# Reading an antibody interface on stage III sporulation protein D

A tyrosine on a helix of stage III sporulation protein D, from the Terrabacteria group, meets both chains of the starting antibody Fv. All structures and changes in binding described here are computed, not measured.

Target sequence: MRTSIVNRVLNEAYYIITTHKTIRQIAKVFNVSKSTVHKDLHERLLEIDKNLYMEVDKILKHHIEVRHLRGGEATKKKYLKLK

Starting design: VH: QVQLVQSGAEVKKPGSSVKVSCKASGGSFRNSLSGWVRQAPGQGLEWVGSVIPFFGITNYARKFQGRVTITADKSSNIAYMELTSLRFEDTAVYYCARTEPEPGDDDDEDYLYGFNVWGQGTTVTVSS VL: QSALTQPPSASGSPGQSVTISCTGTYNDVVGLNLVSWYQQHAGKVPKLMIFEVSKRPSGVPDRFSGSKSGNTASLTVSGLQAEDEADYYCSSMGKEFPALVFGGGTKLTVL

Predicted complex (target, then binder):
């Protein structure tokens, strides 16, 4: 793996751990595609540093969980009000 | 409010080592980036290195690679920077700094990438 | 040598606007989308004024604004006040690991 890619992946990992930003937000900041960030944090990071990958993965899973819960919660709130 | 309190000033001889401590009162230890930034007299800010304290993951400026060790003690919320093989040009004020989330909307804190909390600085003088 | 270049000085009179530039070499930084600006009064610790190009932390007045065009980020101080006299540093993420680079600093003088 090229040094420039390793550096980018580690910088993305540091950024997400400190900021909790989404893949879309990271892609904008690093001026790369969303698919590149996804590959960086899901595939390349695991190859570079397993412990860092596991912590990043928790953050990414939390984003999906919170987004799903918030969408479902908002729908539940509307339904309960109509009762 | 997070406050960073650093250890006191040090006078060292060339070739020796210095270890500066930085105690945080509160804050988000797990997610914080703890950084070290120095400033030589009359000069600008220079990044030395950082640690993500919860994971012990370090990142050092190339200039300091091999001479600096940055550590963190999770139980005491203290970060340390040790600089070895001191030279006259290492004379500077050494700041610890941290990223802390900003207050945000109801459900989220606003996280940022930048040092929004600074210690008071530790003057290290290298003199024979 | 810093990968971020700032003018060594800038000046303005009270009530004016002053803009401080921060120019990155395209190969040495992760674009200027992570530019932060720090203010440092003489003998004081640095203070974060701007992050992510244009965002202000809580408590920073809106007369401090940040922008970016191409490889140059800018800090604009409008309605200049005597208390704005300080050194200003830009910083951004470096392309190589480690992640952080500071500019050389700009001394802002209020005339």
């Amino acid at each position: 793996m090229r040094t420039s890619i390793v550096n980018r992946v580690l910088n993305e990992a540091y950024y997400i751990i400190t900021t909790h930003k989404t893949i879309r937000q990271i892609a904008k900041v690093f001026n790369v595609s969303k698919s590149t960030v996804h590959k960086d944090l899901h595939e390349r990071l695991l190859e570079i540093d397993k412990n860092l990958y596991m912590e990043v993965d928790k953050i990414l899973k939390h984003h999906i969980e919170v987004r799903h819960l918030r969408g479902g919660e908002a729908t539940k709130k509307k339904y309960l009000k109509l009762k | 409010q997070v406050q960073l309190v650093q250890s006191g000033a040090e006078v060292k001889k060339p070739g020796s080592s210095v270890k500066v401590s930085c105690k945080a009162s509160g804050g988000s230890f797990r997610n914080s980036l703890s950084g070290w930034v120095r400033q030589a007299p009359g000069q600008g800010l220079e990044w030395v290195g950082s640690v993500i304290p919860f994971f012990g993951i370090t990142n050092y400026a190339r200039k300091f690679q091999g001479r600096v060790t940055i550590t963190a003690d999770k139980s005491s919320n203290i970060a340390y920077m040790e600089l070895t093989s001191l030279r006259f040009e290492d004379t500077a004020v050494y700041y610890c700094a941290r990223t802390e989330p900003e207050p945000g909307d109801d459900d989220d804190e606003d996280y940022l990438y930048g040092f929004n909390v600074w210690g008071q600085g530790t003057t290290v003088t290298v003199s024979s | 040598q810093s990968a971020l270049t700032q003018p060594p000085s800038a000046s303005g009179s009270p009530g004016q606007s002053v803009t401080i530039s921060c120019t990155g070499t395209y190969n040495d930084v992760v674009g200027l989308n992570l530019v932060s600006w720090y203010q440092q009064h003489a003998g004081k610790v640095p203070k974060l004024m701007i992050f992510e190009v244009s965002k202000r932390p809580s408590g920073v007045p809106d007369r401090f604004s940040g922008s970016k065009s191409g490889n140059t980020a800018s800090l604009t101080v409008s309605g200049l006040q005597a208390e704005d006299e300080a050194d200003y540093y830009c910083s951004s993420m470096g392309k190589e690991f480690p992640a952080l680079v500071f500019g050389g600093g700009t001394k802002l003088t209020v005339l």

That tyrosine is target Tyr14. Antibody residues are marked heavy or light and numbered sequentially along each chain. Each step modifies the parent sequence, the best design so far, and is compared with it.

## Step 1

Problem: Describe how the variant with leucine in place of light Pro98 is predicted to bind.

Solution: It should bind much as the parent sequence does, and is not kept. This CDR-L3 proline has no steady target contact, and the variant's pose is too uncertain to show what leucine does.

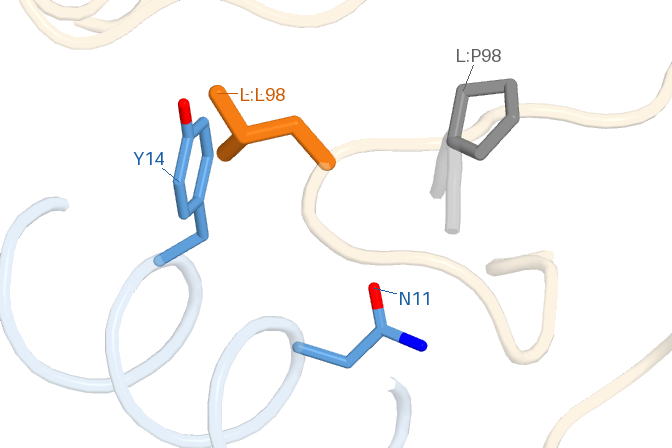
Leucine in place of light Pro98, overlaid on the parent pose near target Asn11 and Tyr14, with the old side chain gray, the new orange and target residues blue. These views use one predicted model apiece and draw its polar contacts as dashes; only those that persist from model to model count as bonds in the text.

## Step 2

Problem: Explain whether isoleucine in place of heavy Phe54 gains or loses predicted affinity.

Solution: Neither; predicted affinity is about the same, and the parent sequence stays. Neither CDR-H2 side chain holds a target contact. Elsewhere, new polar contacts from the light chain may offset the lost salt bridge between heavy Arg30 and target Glu55.

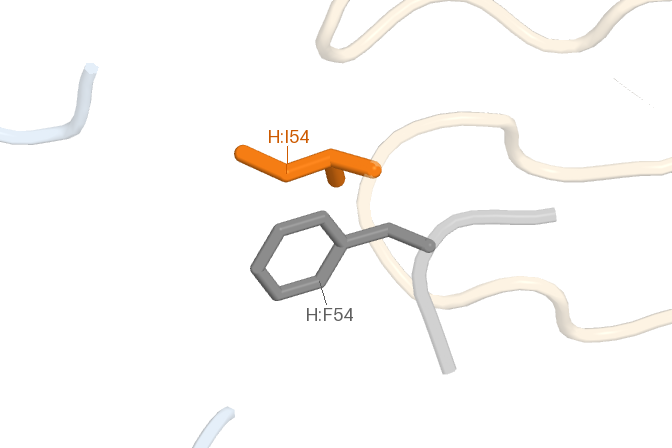
Isoleucine in place of heavy Phe54, with no target residue close enough to draw.

## Step 3

Problem: If we introduce proline in place of light Phe97, should we expect improvement?

Solution: No, expect a decline; phenylalanine stays. Its ring lies against target Leu10 and Tyr14. Proline offers less nonpolar surface and constrains CDR-L3, which may not suit this version of the loop, though no reliable pose emerges.

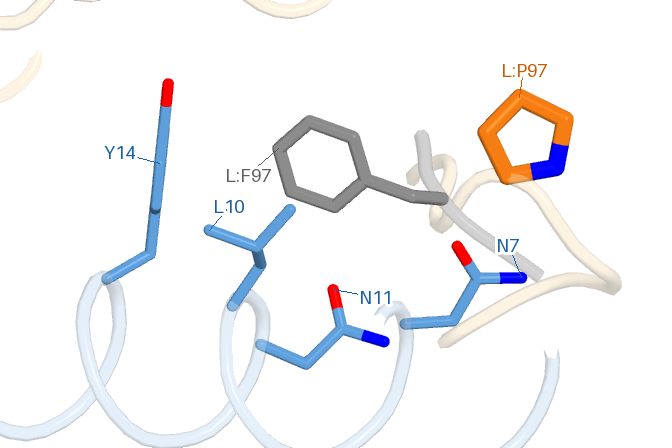
Proline in place of light Phe97, overlaid on the parent pose beside target Asn7, Leu10, Asn11 and Tyr14.

## Step 4

Problem: Does modelled binding survive leucine in place of heavy Phe55 and isoleucine in place of heavy Glu109?

Solution: Yes, it is predicted to improve, and both are carried forward. In CDR-H2, leucine only grazes target Ile17 and Glu55, where phenylalanine rested. Position 109 in CDR-H3 loses a charge but has no steady contact either way. These contacts do not explain the gain.

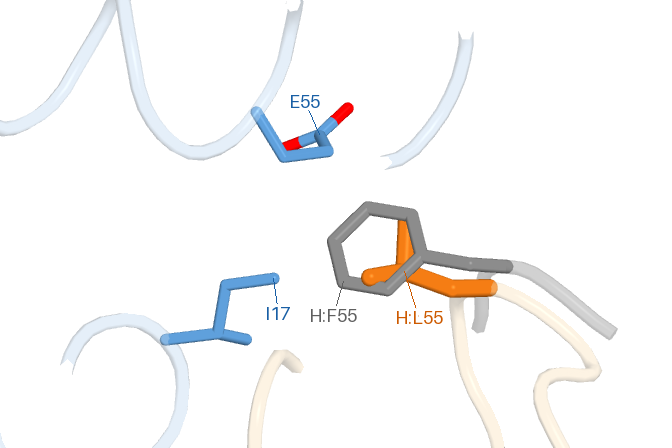
Leucine in place of heavy Phe55, beside target Ile17 and Glu55.

## Step 5

Problem: Tell me if predicted binding is compromised by asparagine in place of heavy Ser50, tyrosine in place of heavy Asn59 and valine in place of heavy Tyr113.

Solution: Yes, predicted binding weakens, and all are dropped. Heavy Tyr113 in CDR-H3 lies against target Tyr15, a contact the shorter valine may miss. In CDR-H2, Ser50 has no steady contact and Asn59 brushes target Tyr14. With an uncertain pose and simultaneous substitutions, the cause remains open.

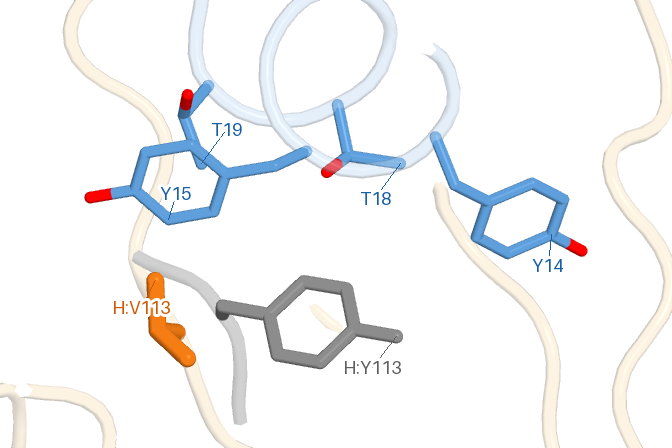
Valine in place of heavy Tyr113, overlaid on the parent pose near target Tyr14, Tyr15, Thr18 and Thr19.

## Step 6

Problem: Would you expect tyrosine in place of light Phe97 to help engage the target?

Solution: No, it should hinder engagement greatly, and is rejected. Phenylalanine nestles against target Asn7, Leu10, Asn11 and Tyr14. Tyrosine's added hydroxyl may lack room or a hydrogen-bond partner there, but the pose is too doubtful to tell.

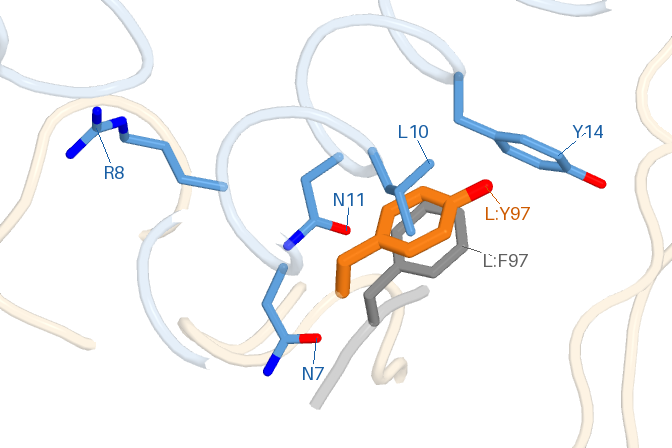
Tyrosine in place of light Phe97, overlaid on the parent pose near target Asn7, Leu10, Asn11 and Tyr14.

## Step 7

Problem: Describe how the variant with threonine in place of heavy Asp107 is predicted to bind.

Solution: It should bind more tightly, and becomes the parent sequence. Neither residue steadily touches the target, but heavy Tyr113 gains contact with target Thr19. Removing a charge from the acidic CDR-H3 may let the loop settle differently.

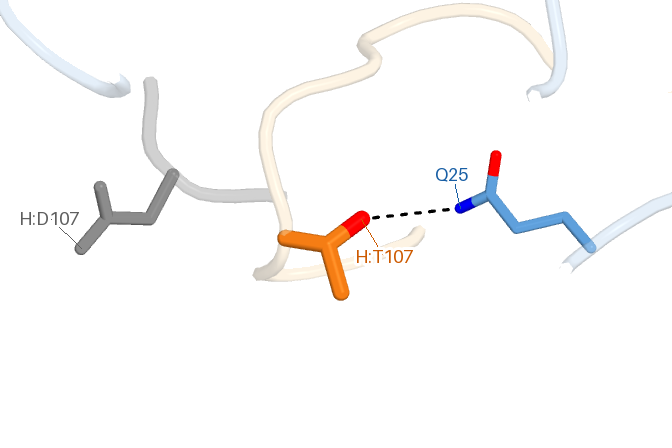
Threonine in place of heavy Asp107 near target Gln25, with the old binder overlaid on the new pose.

## Step 8

Problem: Explain whether predicted affinity rises or falls with leucine in place of heavy Pro103, glutamate in place of heavy Ile109 and alanine in place of heavy Gly114.

Solution: Predicted affinity falls, so none is kept. The original CDR-H3 residues have no steady contacts, and only the restored glutamate even skims the target, at Lys21 and Gln25. The pose shifts, parting heavy Leu33 from target Tyr14. Replacing proline and glycine could reshape the loop, but no substitution is isolated.

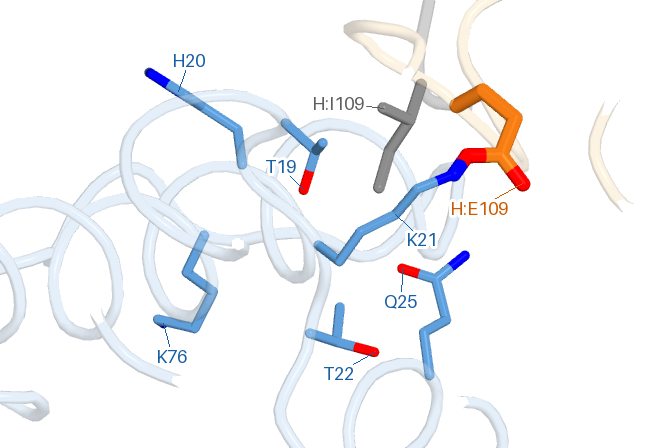
Glutamate in place of heavy Ile109, near target Lys21 and Gln25.

## Step 9

Problem: If we introduce tryptophan in place of heavy Tyr111, tyrosine in place of light Lys55 and serine in place of light Glu96, should we expect improvement?

Solution: No, expect a decline; the parent sequence stands. Tryptophan keeps the CDR-H3 contacts with target Thr19 and His20 and adds a backbone hydrogen bond to target Lys21. Tyrosine removes a like charge near that lysine, and serine hydrogen-bonds to target Asn7, which glutamate only grazed. The pose shifts, but these seemingly favorable contacts leave the decline unexplained.

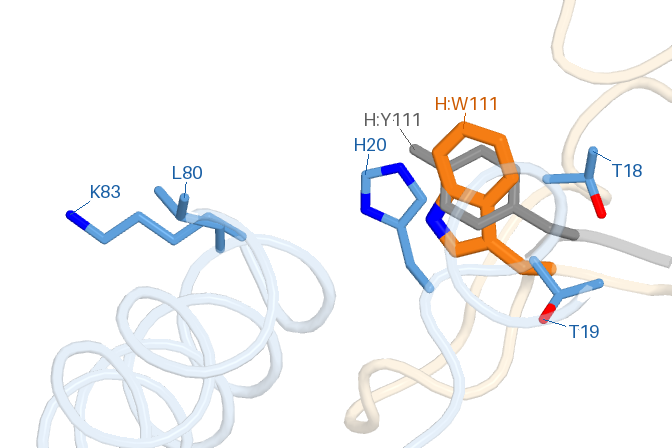
Tryptophan in place of heavy Tyr111, beside target Thr18, Thr19 and His20.

## Step 10

Problem: Does modelled binding survive glutamate in place of heavy Asp110, asparagine in place of light Glu96 and leucine in place of light Pro98?

Solution: Yes, it is predicted to improve, and all are adopted. Heavy position 110 still lacks steady contact, asparagine merely brushes target Asn11, and leucine gives up the contact proline has by now made with target Tyr14. The pose shifts, and light Phe97 gains a backbone hydrogen bond to target Asn11. A rearranged CDR-L3 may help, although leucine alone made little difference in step 1.

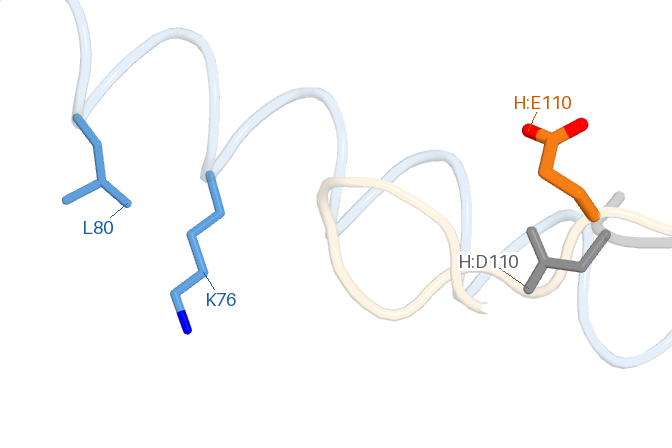
Glutamate in place of heavy Asp110, near target Lys76 and Leu80.

## Step 11

Problem: Tell me if isoleucine in place of heavy Leu112 compromises predicted binding.

Solution: It doesn't; predicted binding strengthens, and isoleucine is kept. Both side chains only skim target Thr19, while heavy Asn31 regains its hydrogen bond to target His20. Branching nearer the backbone may steady CDR-H3, an indirect benefit.

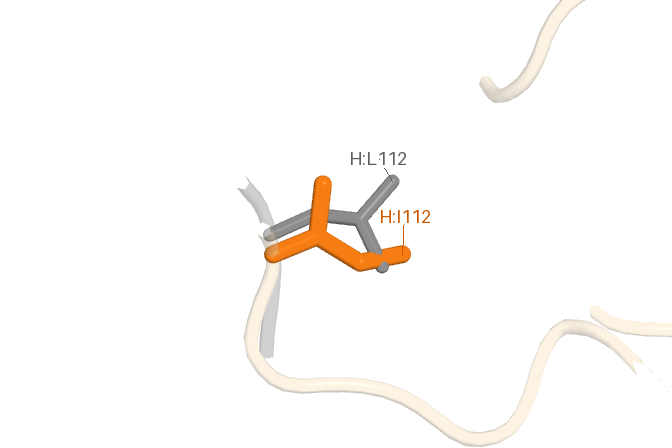
Isoleucine in place of heavy Leu112, with no target residue close enough to draw.

## Step 12

Problem: Would you expect glutamine in place of light Phe97 to help engage the target?

Solution: No, it should hinder engagement severely, and is discarded. Phenylalanine now lies against target Asn11, Tyr14, Tyr15 and Thr18, with a backbone hydrogen bond to Asn11. Glutamine holds no steady contact, and the antibody sits differently. Together with step 6, this suggests that polar groups suit the position poorly.

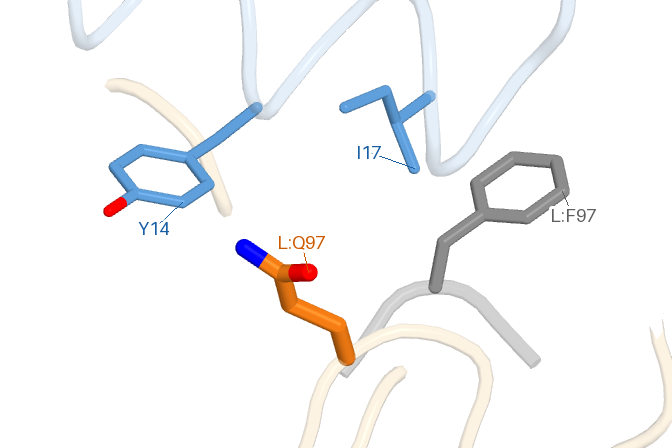
Glutamine in place of light Phe97 near target Tyr14 and Ile17, with the old binder overlaid on the new pose.

## Step 13

Problem: Describe the predicted binding with histidine in place of heavy Phe29, leucine in place of heavy Ile52 and proline in place of light Phe97.

Solution: Binding should be tighter, and all are carried forward. Position 29 in CDR-H1 has no steady contact either way. Leucine keeps target Tyr14 but releases Thr18, which heavy Tyr113 picks up along with target Tyr15. Proline rests against target Asn7, Leu10 and Tyr14. Since it fared worse in step 3, its fit probably depends on other substitutions, perhaps its new CDR-L3 neighbors.

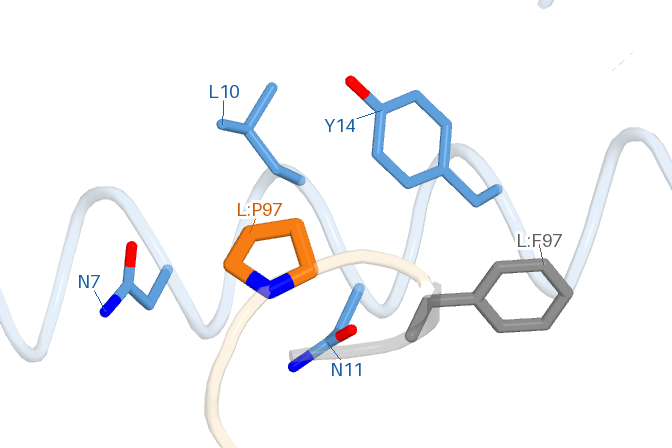
Proline in place of light Phe97 beside target Asn7, Leu10, Asn11 and Tyr14, with the old binder overlaid on the new pose.

## Step 14

Problem: Explain whether glutamate in place of heavy Asp108 gains or loses predicted affinity.

Solution: Neither; predicted affinity is essentially conserved, and aspartate stays. The longer side chain reaches from CDR-H3 to target Lys78, where aspartate has no steady contact, but this peripheral touch apparently adds little.

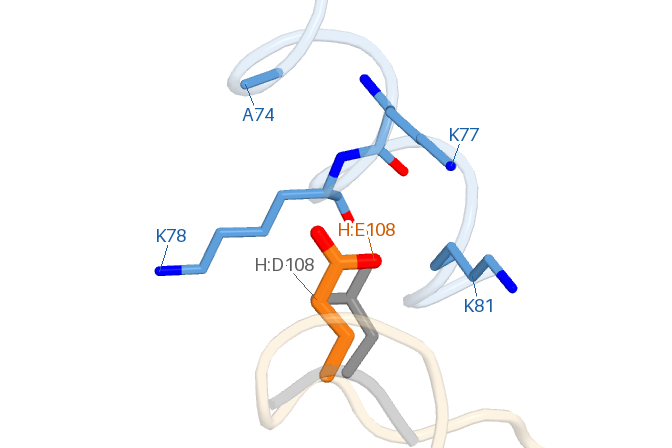
Glutamate in place of heavy Asp108, near target Ala74, Lys77, Lys78 and Lys81.

## Step 15

Problem: If we introduce phenylalanine in place of heavy His29 and isoleucine in place of heavy Phe54, should we expect improvement?

Solution: No, expect a decline; both are dropped. Position 29 stays out of steady contact. Isoleucine newly grazes target Ile17 and Glu55, while heavy Leu55 loses its hold on Ile17. Isoleucine was neutral in step 2, so the reversal at 29 or the changed surroundings may be responsible.

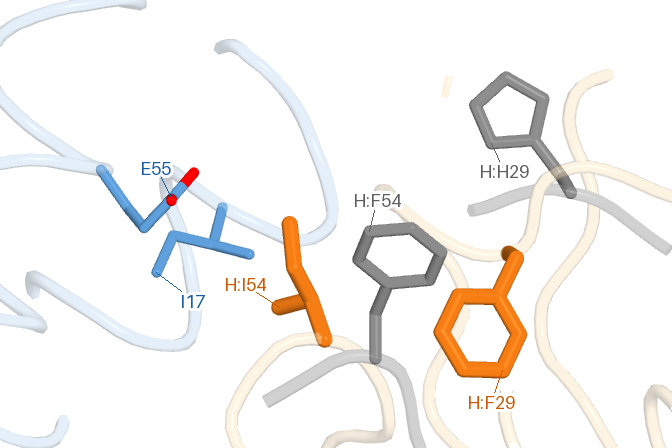
Phenylalanine in place of heavy His29 and isoleucine in place of heavy Phe54, with target Ile17 and Glu55.

## Step 16

Problem: Does modelled binding survive threonine in place of heavy Ile57?

Solution: No, it is predicted to weaken sharply, so isoleucine stays. This CDR-H2 residue lies against target Tyr14. The smaller, more polar threonine loses that contact and the antibody adopts another pose, suggesting that nonpolar cover here anchors the interface.

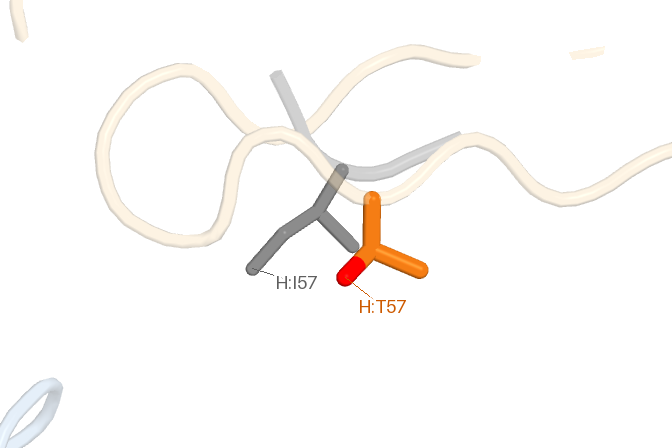
Threonine in place of heavy Ile57, with the old binder overlaid on the new pose and no target residue close enough to draw.

## What this target wants

The best design comes from step 13. It is predicted to bind far better than the start, with a confidently modelled interface.

Final design: VH: QVQLVQSGAEVKKPGSSVKVSCKASGGSHRNSLSGWVRQAPGQGLEWVGSVLPFLGITNYARKFQGRVTITADKSSNIAYMELTSLRFEDTAVYYCARTEPEPGDDTDIEYIYGFNVWGQGTTVTVSS VL: QSALTQPPSASGSPGQSVTISCTGTYNDVVGLNLVSWYQQHAGKVPKLMIFEVSKRPSGVPDRFSGSKSGNTASLTVSGLQAEDEADYYCSSMGKNPLALVFGGGTKLTVL

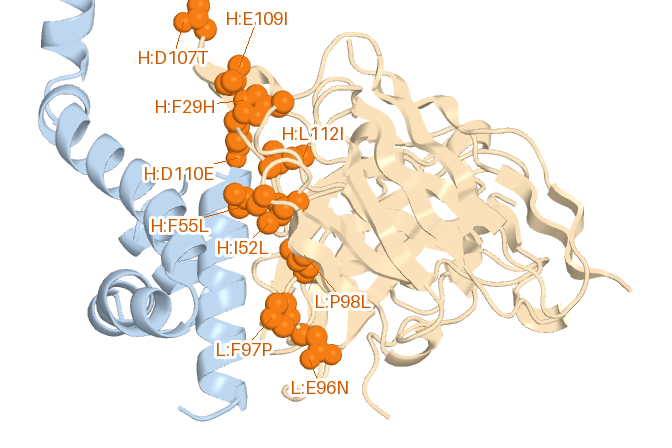
The final complex, with the target pale blue, the binder pale orange and side chains that differ from the start as orange spheres.

The predictions favor nonpolar side chains around target Tyr14: heavy Leu52 and Ile57, and light Pro97 and Leu98, with proline favored only alongside other substitutions. Heavy Leu55 covers target Ile17. Aromatic heavy Tyr111 and Tyr113 span target Tyr15, Thr18, Thr19 and His20, while light Val30, Leu34 and Met93 cover target Tyr15, Val29 and Phe30.

Polar partners complete the modelled site. Heavy Arg30 pairs with target Glu55, heavy Glu110 and light Glu52 pair with target Lys21, heavy Asn31 hydrogen-bonds to target His20, and the CDR-L3 backbone bonds to target Asn11. In CDR-H3, the predictions also favor threonine at 107 and isoleucine at 112, despite little direct contact.

Above all, the predictions favor avoiding polar replacements at heavy 57 and light 97, and judging each substitution within its current parent sequence, since an added contact alone need not improve a design.